Mutating a minibinder against 6,7-dimethyl-8-ribityllumazine synthase

The target was 6,7-dimethyl-8-ribityllumazine synthase: MEIGQYQPNLDGDGLRIGIVQSRFNEPVCNGLADACIEELERLGVTGEDVLLVTVPGALEIPLALQKLAESGQFDALIALGAVIRGETYHFELVSNESGSGISRIALDFGIPVANAVLTTENDEQAVARMTEKGRDAARTAVEMANLAVALEQLDGDEDDEGEGEDDEEERA

The starting minibinder was: MNVVTFKQALERVAARLGISPEEALRLARAGSPRVISLLAETQDINPNNERAMVRLRRAIRYYRLR

Computed backbone of the complex, before any changes:
Amino acid sequence: MEIGQYQPNLDGDGLRIGIVQSRFNEPVCNGLADACIEELERLGVTGEDVLLVTVPGALEIPLALQKLAESGQFDALIALGAVIRGETYHFELVSNESGSGISRIALDFGIPVANAVLTTENDEQAVARMTEKGRDAARTAVEMANLAVALEQLDGDEDDEGEGEDDEEERA
Amino acid sequence: MNVVTFKQALERVAARLGISPEEALRLARAGSPRVISLLAETQDINPNNERAMVRLRRAIRYYRLR
């Protein structure tokens, strides 16, 4: 049986990306952001199409994401942060609440949100992981933005193989 | 980045049409070409830019009025 398969698309040309970066543990969060922005550029995202905002800590990320999602201006969002057990009172609370909030925004607004909030036992682990995590966030945001566009076609388009007897005048 | 958010665009289109933002959103969700065109225009979206139109349709679908 042959199946239809969508191939992942990492072409960032023309995508608008919003980034929320937590400032808690600035060296790690800056490392995440540097790697993420550099990778977005490698994927073809233009700097003028990226908006970066910063917030005090991971608990403030979901509200900022909500505002960015509500604006209707982005194809995908990225959350960058660090929650470190040795430095974060109530580590589990901050980790779980920020993660839940981020997931909720993605589903509530139907927008991809790449979650790159590191949750580690110490600074050394966070520093060791920040570069690849930042790169992965960029790739995830771009791939999911393109997937969302492709999946939008399932609702509104008659593809080449459709039987559409109706006109397309009711499409946006 | 555009300076006009979807909320602002919805409010401006509603005012221009003499209806509430709730009614403008309902019409957009029902597929009104007039309301959708005005929203795109207000956000400076080229209707031939498919990615930008996907962003607009997402906003129309998921925006929650309070």
């Amino acid at each position: 049986m042959e199946i239809g398969q969508y191939q992942p698309n990492l072409d960032g040309d023309g995508l608008r990306i919003g980034i929320v970066q937590s400032r808690f543990n600035e060296p790690v969060c800056n490392g995440l952001a540097d790697a993420c922005i550099e990778e977005l550029e490698r994927l073809g995202v233009t700097g003028e199409d990226v908006l970066l905002v910063t917030v005090p800590g991971a608990l403030e990320i979901p509200l900022a994401l909500q505002k960015l999602a509500e604006s209707g201006q982005f194809d995908a969002l990225i959350a960058l942060g660090a929650v470190i057990r040795g430095e974060t009172y109530h580590f589990e609370l901050v980790s779980n609440e920020s993660g839940s909030g981020i997931s909720r925004i993605a589903l509530d607004f139907g927008i991809p949100v790449a979650n790159a909030v590191l949750t580690t036992e110490n600074d050394e682990q966070a520093v060791a992981r920040m570069t690849e995590k930042g790169r992965d966030a960029a790739r995830t945001a771009v791939e999911m933005a393109n997937l969302a566009v492709a999946l939008e076609q399932l609702d509104g388009d008659e593809d080449d193989e459709g039987e559409g007897e109706d006109d397309e005048e009711e499409r946006a | 980045m555009n300076v006009v958010t979807f909320k602002q665009a919805l409010e401006r289109v509603a005012a221009r049409l003499g209806i509430s933002p709730e009614e403008a959103l309902r019409l957009a969700r029902a597929g009104s070409p007039r309301v959708i065109s005005l929203l795109a225009e207000t956000q400076d979206i080229n209707p031939n830019n498919e990615r930008a139109m996907v962003r607009l349709r997402r906003a129309i679908r998921y925006y929650r009025l309070r």

Every structure and binding outcome here came from prediction, and none was measured.

1. With V to F at binder position 54, predicted affinity for the target increased. The valine, on helix 4, had rested against the target's helical residues V149 and E152, and phenylalanine kept both while also reaching A148. The larger ring probably covered this patch more fully. The binder shifted and its R66 lost a salt bridge to target E70, but the mutant still became the reference.

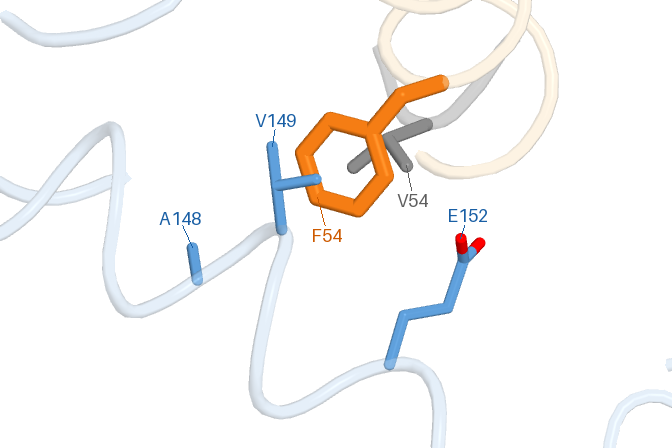
V to F at position 54, with the old side chain gray, the new one orange and target A148, V149 and E152 blue. Each close-up shows one of several predicted models, with close polar atoms joined by dashes; the text follows the consensus of the predictions, so the two can differ.

2. The mutations R to I at position 51 and Y to W at position 62 were together computed to be strongly destabilizing for binding. The mutant could not be placed reliably on the target. In the reference, binder R51 on helix 4 had hydrogen-bonded to target N146 and the D13 backbone, while binder Y62 lay against target F109 and G110. An isoleucine side chain cannot make those bonds, though the bulkier tryptophan may also have contributed.

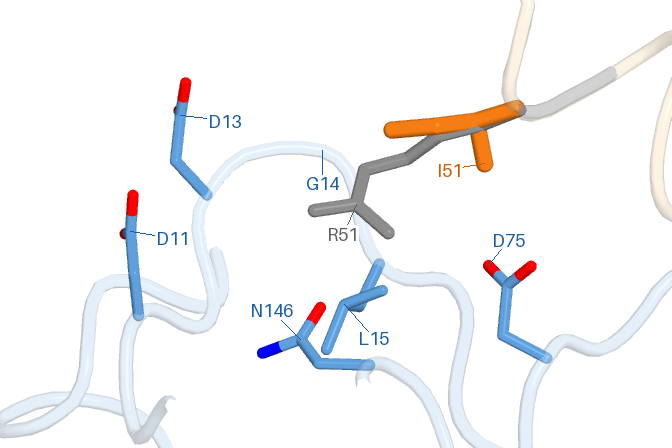
R to I at position 51, overlaid on the reference pose near target D13, G14, L15 and N146.

3. Introduced into the reference, F to Y at position 54, R to P at position 57 and A to G at position 59 produced a large predicted loss in binding. No dependable binding mode emerged. Proline removed the arginine that had paired with target E152, and both proline and glycine tend to destabilize helices, so helix 4 may have suffered. The added hydroxyl at position 54 could not be judged separately.

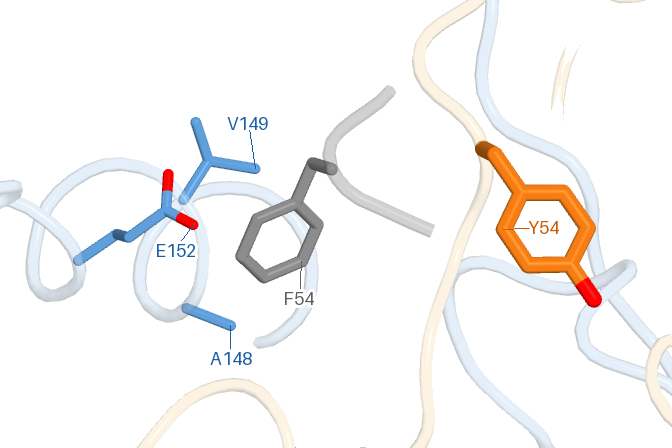
F to Y at position 54, overlaid on the reference pose beside target A148, V149 and E152.

4. Next to the reference, the mutant with T to V at position 42 and R to K at position 64 was predicted to bind better. Binder position 42, on helix 3, made no lasting target contact either way. In the binder's C-terminal loop, K64 settled against target D108 and F109, where arginine had found no steady partner. Lysine plausibly suited these acidic and aromatic neighbours, although valine might have helped internally. Both mutations were carried forward.

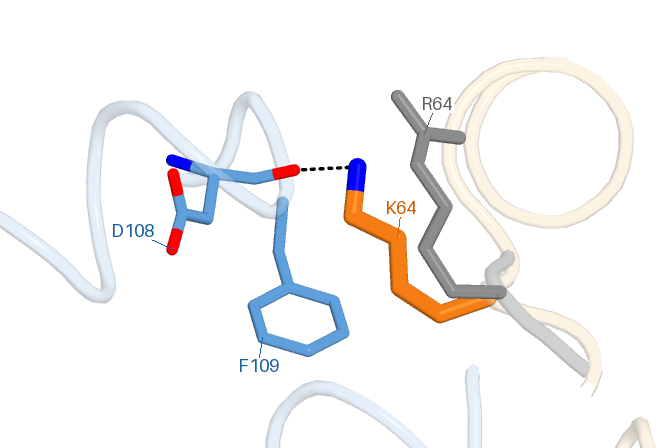
R to K at position 64, with target D108 and F109.

5. The modelled affinity with S to R at position 37 roughly equalled that of the reference. Neither side chain at this helix 3 site engaged the target consistently, so the extra charge apparently had nothing to pair with. The reference stayed as it was.

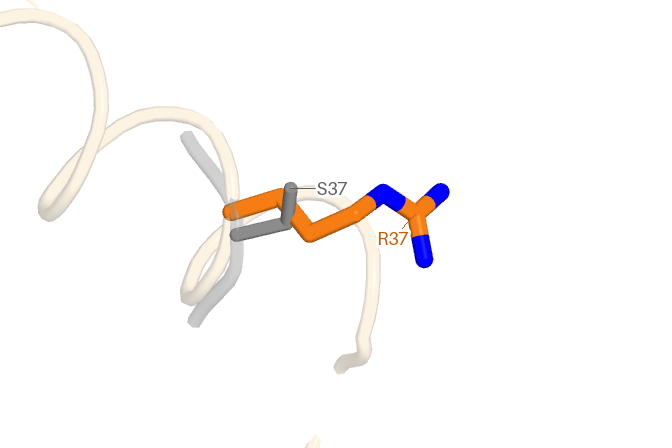
S to R at position 37, with no target residue near enough to show.

6. With R to E at position 51 and K to Y at position 64, expected affinity fell sharply. The prediction gave no trustworthy complex. Glutamate cannot donate the hydrogen bond that binder R51 had made to the target's D13 backbone, and it brought negative charge to an acidic loop. That seemed a likely cause, but the lysine touching target D108 and F109 had also been replaced.

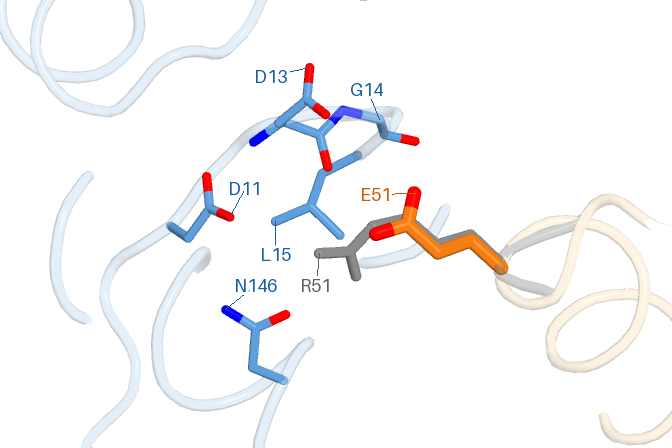
R to E at position 51, overlaid on the reference pose near target D11, D13 and N146.

7. The mutation Q to S at position 43 was computed to be about neutral for binding. Neither residue at this helix 3 position held on to the target. The binder moved and its V4 gained a backbone hydrogen bond to target Q73, with no evident benefit, and the mutation was not kept.

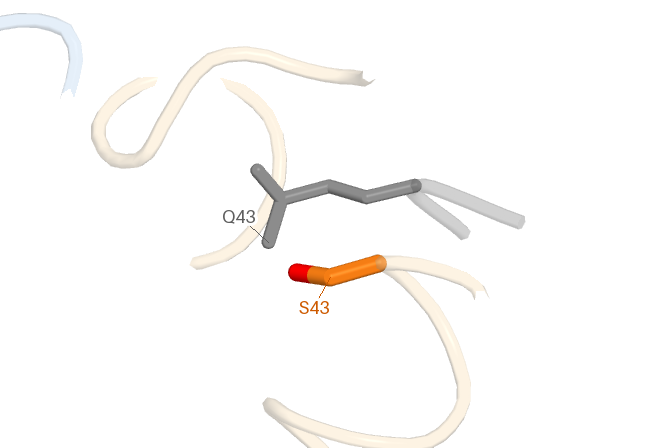
Q to S at position 43, with no target residue within drawing range.

8. Introduced together, N to S at position 2, S to A at position 37 and F to L at position 54 produced a large loss in predicted binding. The first two sites had no stable target contact before or after. Binder L54 still met target A148, V149 and E152, while binder K64 lost target F109. Leucine may have filled the patch less well than the ring, but the contacts hardly explained so large a drop.

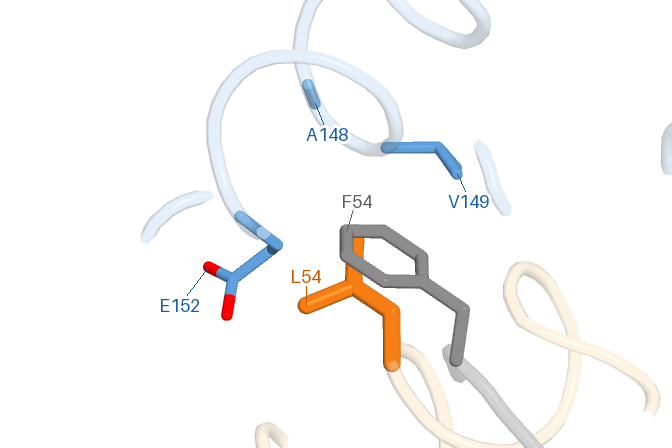
F to L at position 54, with target A148, V149 and E152.

9. Next to the reference, the mutant with V to H at position 3 was predicted to bind about equally well. In the binder's N-terminal loop, valine had only grazed target Q73, whereas histidine made a backbone hydrogen bond to it. Such a bond may merely have replaced one to water, and the mutation was left behind.

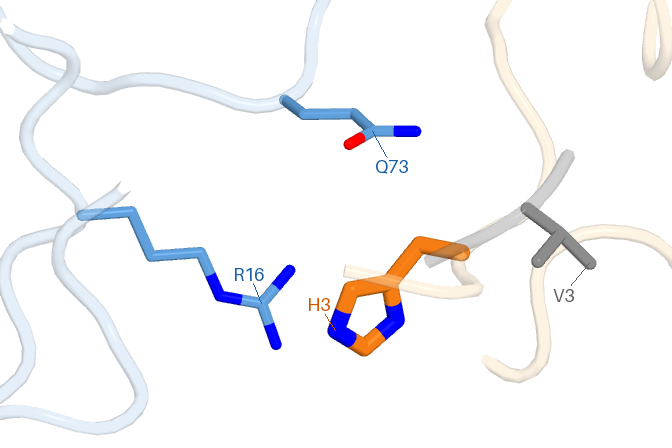
V to H at position 3, with target R16 and Q73.

10. The computed affinity with F to N at position 54 and Y to T at position 62 trailed far behind that of the reference. Binder N54 retained only target V149, and binder T62 scarcely reached target F109. The binder shifted, breaking the salt bridge from its R57 to target E152 and pulling its R58 off the target's F74 backbone. New hydrogen bonds to target Q73, D11 and G14 did not compensate, suggesting that aromatic packing had helped seat helix 4.

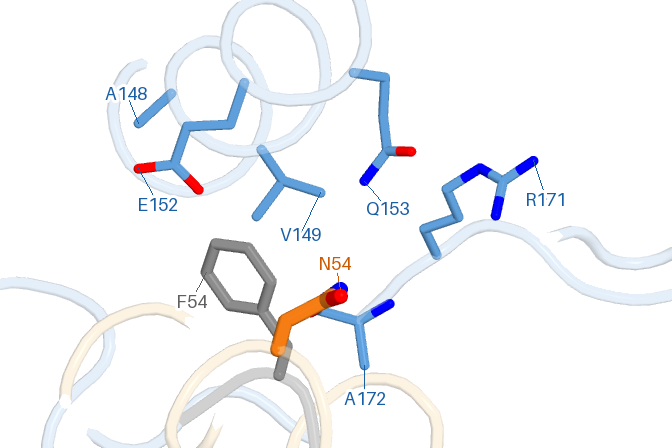
F to N at position 54, with target A148, V149, E152 and Q153.

11. With V to I at position 3, S to R at position 37 and A to I at position 40, predicted affinity rose. Binder I3 sat more fully against target Q73, binder R37 brushed target E168 and A172, and position 40 still lacked a steady partner. As the pose shifted, binder V4 gained a backbone hydrogen bond to target Q73, and binder R51 bonded to the target's D11 backbone. R37 alone had been neutral, which hinted at the isoleucines or a combined effect. This mutant became the reference.

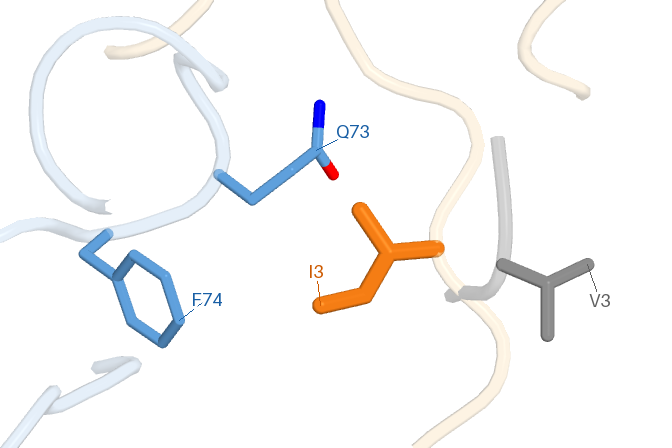
V to I at position 3, with target Q73 and F74.

12. On the new reference, Q to S at position 43 was computed to be essentially neutral for binding. Binder Q43 now hydrogen-bonded to target Q73, and the shorter serine gave that bond up, so it appeared to be worth little. Glutamine stayed.

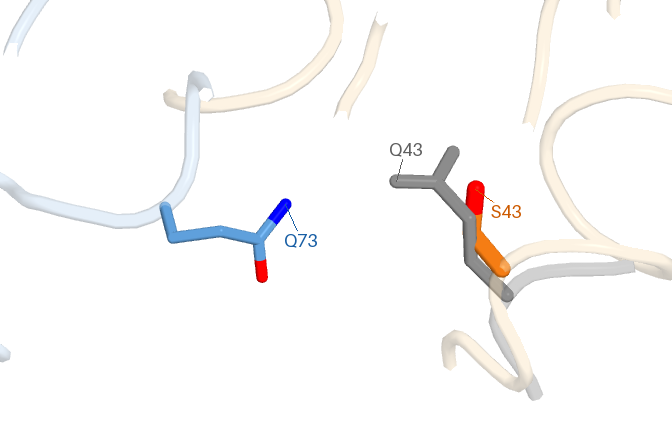
Q to S at position 43, with target Q73.

13. Introduced into the reference, P to V at position 21 produced no real change in modelled binding. This helix 2 site had no persistent contact with the target as either residue, which probably explained its tolerance. The mutation was not retained.

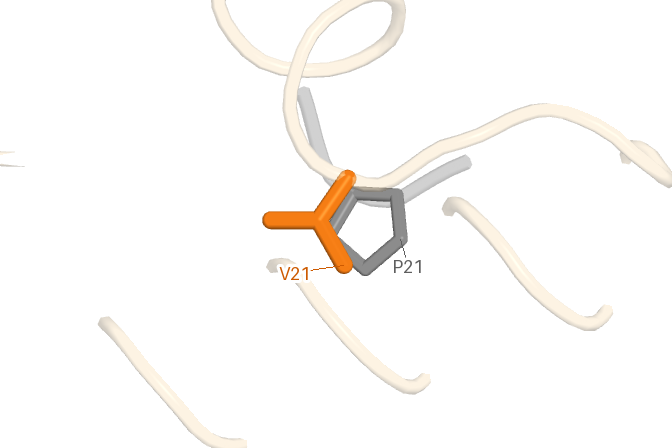
P to V at position 21, with no target residue close enough to appear.

14. Next to the reference, the mutant with R to V at position 57, Y to H at position 62 and K to L at position 64 was predicted to bind far worse. Valine lost the salt bridge to target E152, which binder R61 took over. Binder H62 still lay against target F109 and G110, while L64 touched target F109 instead of D108, and binder R58 eased off target D75. Removing positive charges near acidic residues and shrinking the ring could each have been costly.

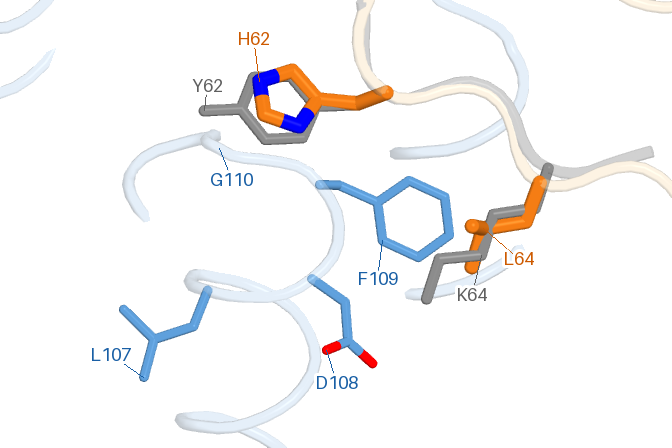
Y to H at position 62 and K to L at position 64, with target D108, F109 and G110.

15. The predicted affinity with R to K at position 51 trailed that of the reference. Lysine kept the bond to the target's D13 backbone and the contacts with G14 and L15, but lost the bonds to the D11 backbone and N146. Binder R58 also lost its hold on target D75. Since the charge was unchanged, the site probably favored arginine's broad guanidinium group, which can bridge several acceptors at once.

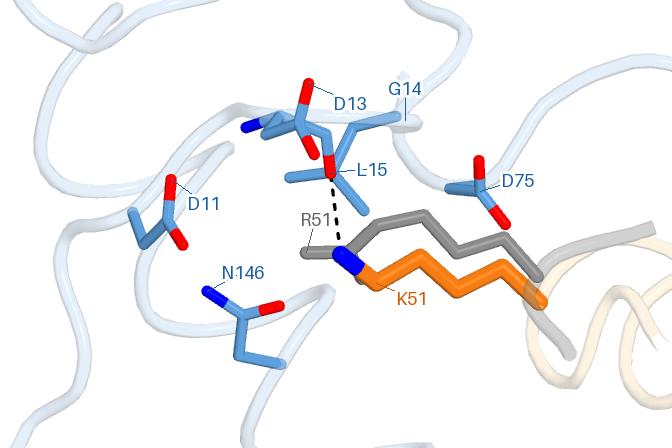
R to K at position 51, with target D11, D13, D75 and N146.

16. With R to K at position 51, F to L at position 54 and Y to H at position 62, expected affinity dropped steeply. The mutant found no convincing position on the target. Lysine had already been unfavorable alone, and smaller side chains facing target V149 and F109 may have compounded the damage along helix 4.

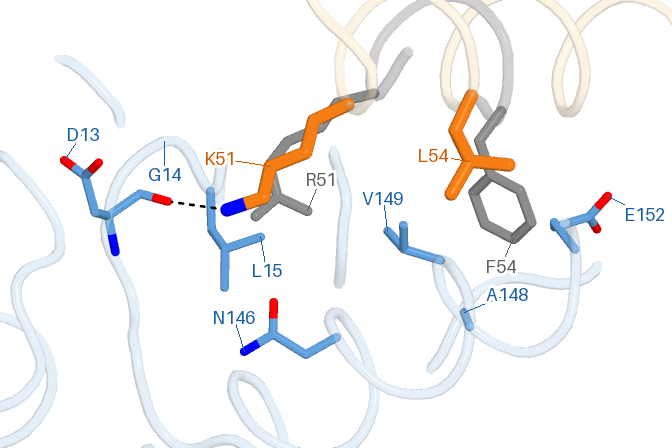
R to K at position 51 and F to L at position 54, with target D13, N146, V149 and E152.

17. The mutation R to T at position 37 was modelled as roughly neutral for binding. Arginine had only skimmed target E168 and A172, and threonine made no lasting contact. As in mutant 5, charge here seemed to matter little, and the reference kept R37.

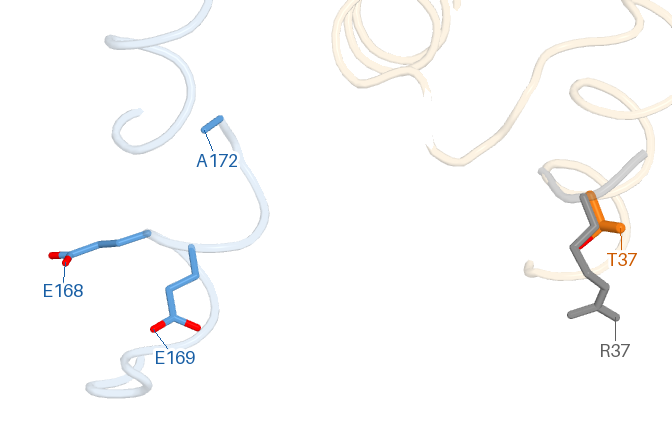
R to T at position 37, with target E168, E169 and A172.

18. Introduced into the reference, R to E at position 55 and R to Y at position 58 produced a severe loss in predicted binding. The binder's placement became uncertain. Its R55 had formed a salt bridge with target D75, despite lying near the like-charged target R16, and its R58 had hydrogen-bonded to the target backbone at F74, D75 and G110. Glutamate probably repelled D75, and tyrosine was unlikely to reproduce that network, but their effects were not separated.

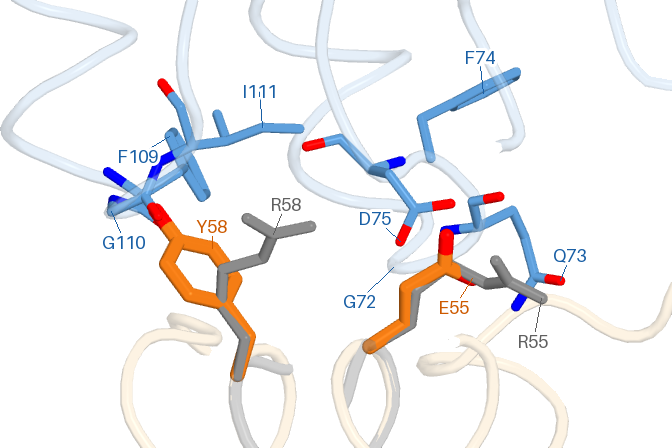
R to E at position 55 and R to Y at position 58, overlaid on the reference pose near target F74, D75 and G110.

19. Next to the reference, the mutant with R to D at position 58 was predicted to bind far worse. This mutation alone left no credible complex. Binder R58 had linked the target loops carrying D75 and G110. Aspartate is short and cannot donate hydrogen bonds to backbone carbonyls, and its charge probably opposed target D75 as well.

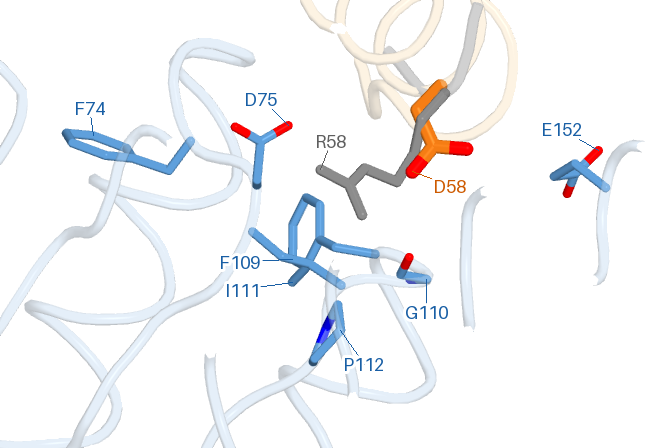
R to D at position 58, with target F74, D75, G110 and I111.

The best design was mutant 11, predicted to bind far better than the start and with a confidently modelled interface. It carried the new residues I3, R37, I40, V42, F54 and K64.

Its sequence was: MNIVTFKQALERVAARLGISPEEALRLARAGSPRVIRLLIEVQDINPNNERAMFRLRRAIRYYKLR

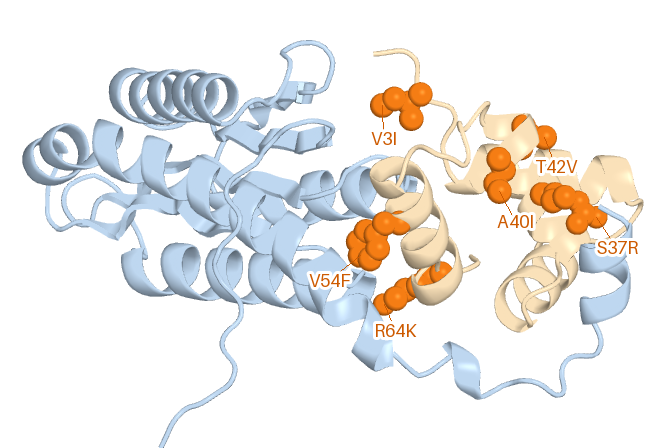
The whole final complex, with the target pale blue, the binder pale orange and side chains that differ from the start as orange spheres.

The predictions favored a binder whose helix 4 presented arginines to the target's acidic groups and loop backbones. The clearest cases, each tested alone, were binder R51, facing target D11, D13 and N146, where even lysine fell short, and binder R58, facing target F74, D75 and G110. Binder R55 and R57, paired with target D75 and E152 respectively, also looked worth keeping, though they were only changed alongside other residues.

For packing, the models preferred phenylalanine at binder position 54, against target A148, V149 and E152. Combined mutants gave less direct support to binder Y62 on target F109 and G110, binder K64 beside target D108, and binder I3 on target Q73. Binder positions 21, 37 and 43 tolerated the single mutations tried, and an extra hydrogen bond to target Q73 was not enough to improve predicted binding. The predictions argued against acidic replacements for the interface arginines, smaller or more polar residues at the aromatic sites, and helix-breaking residues in helix 4.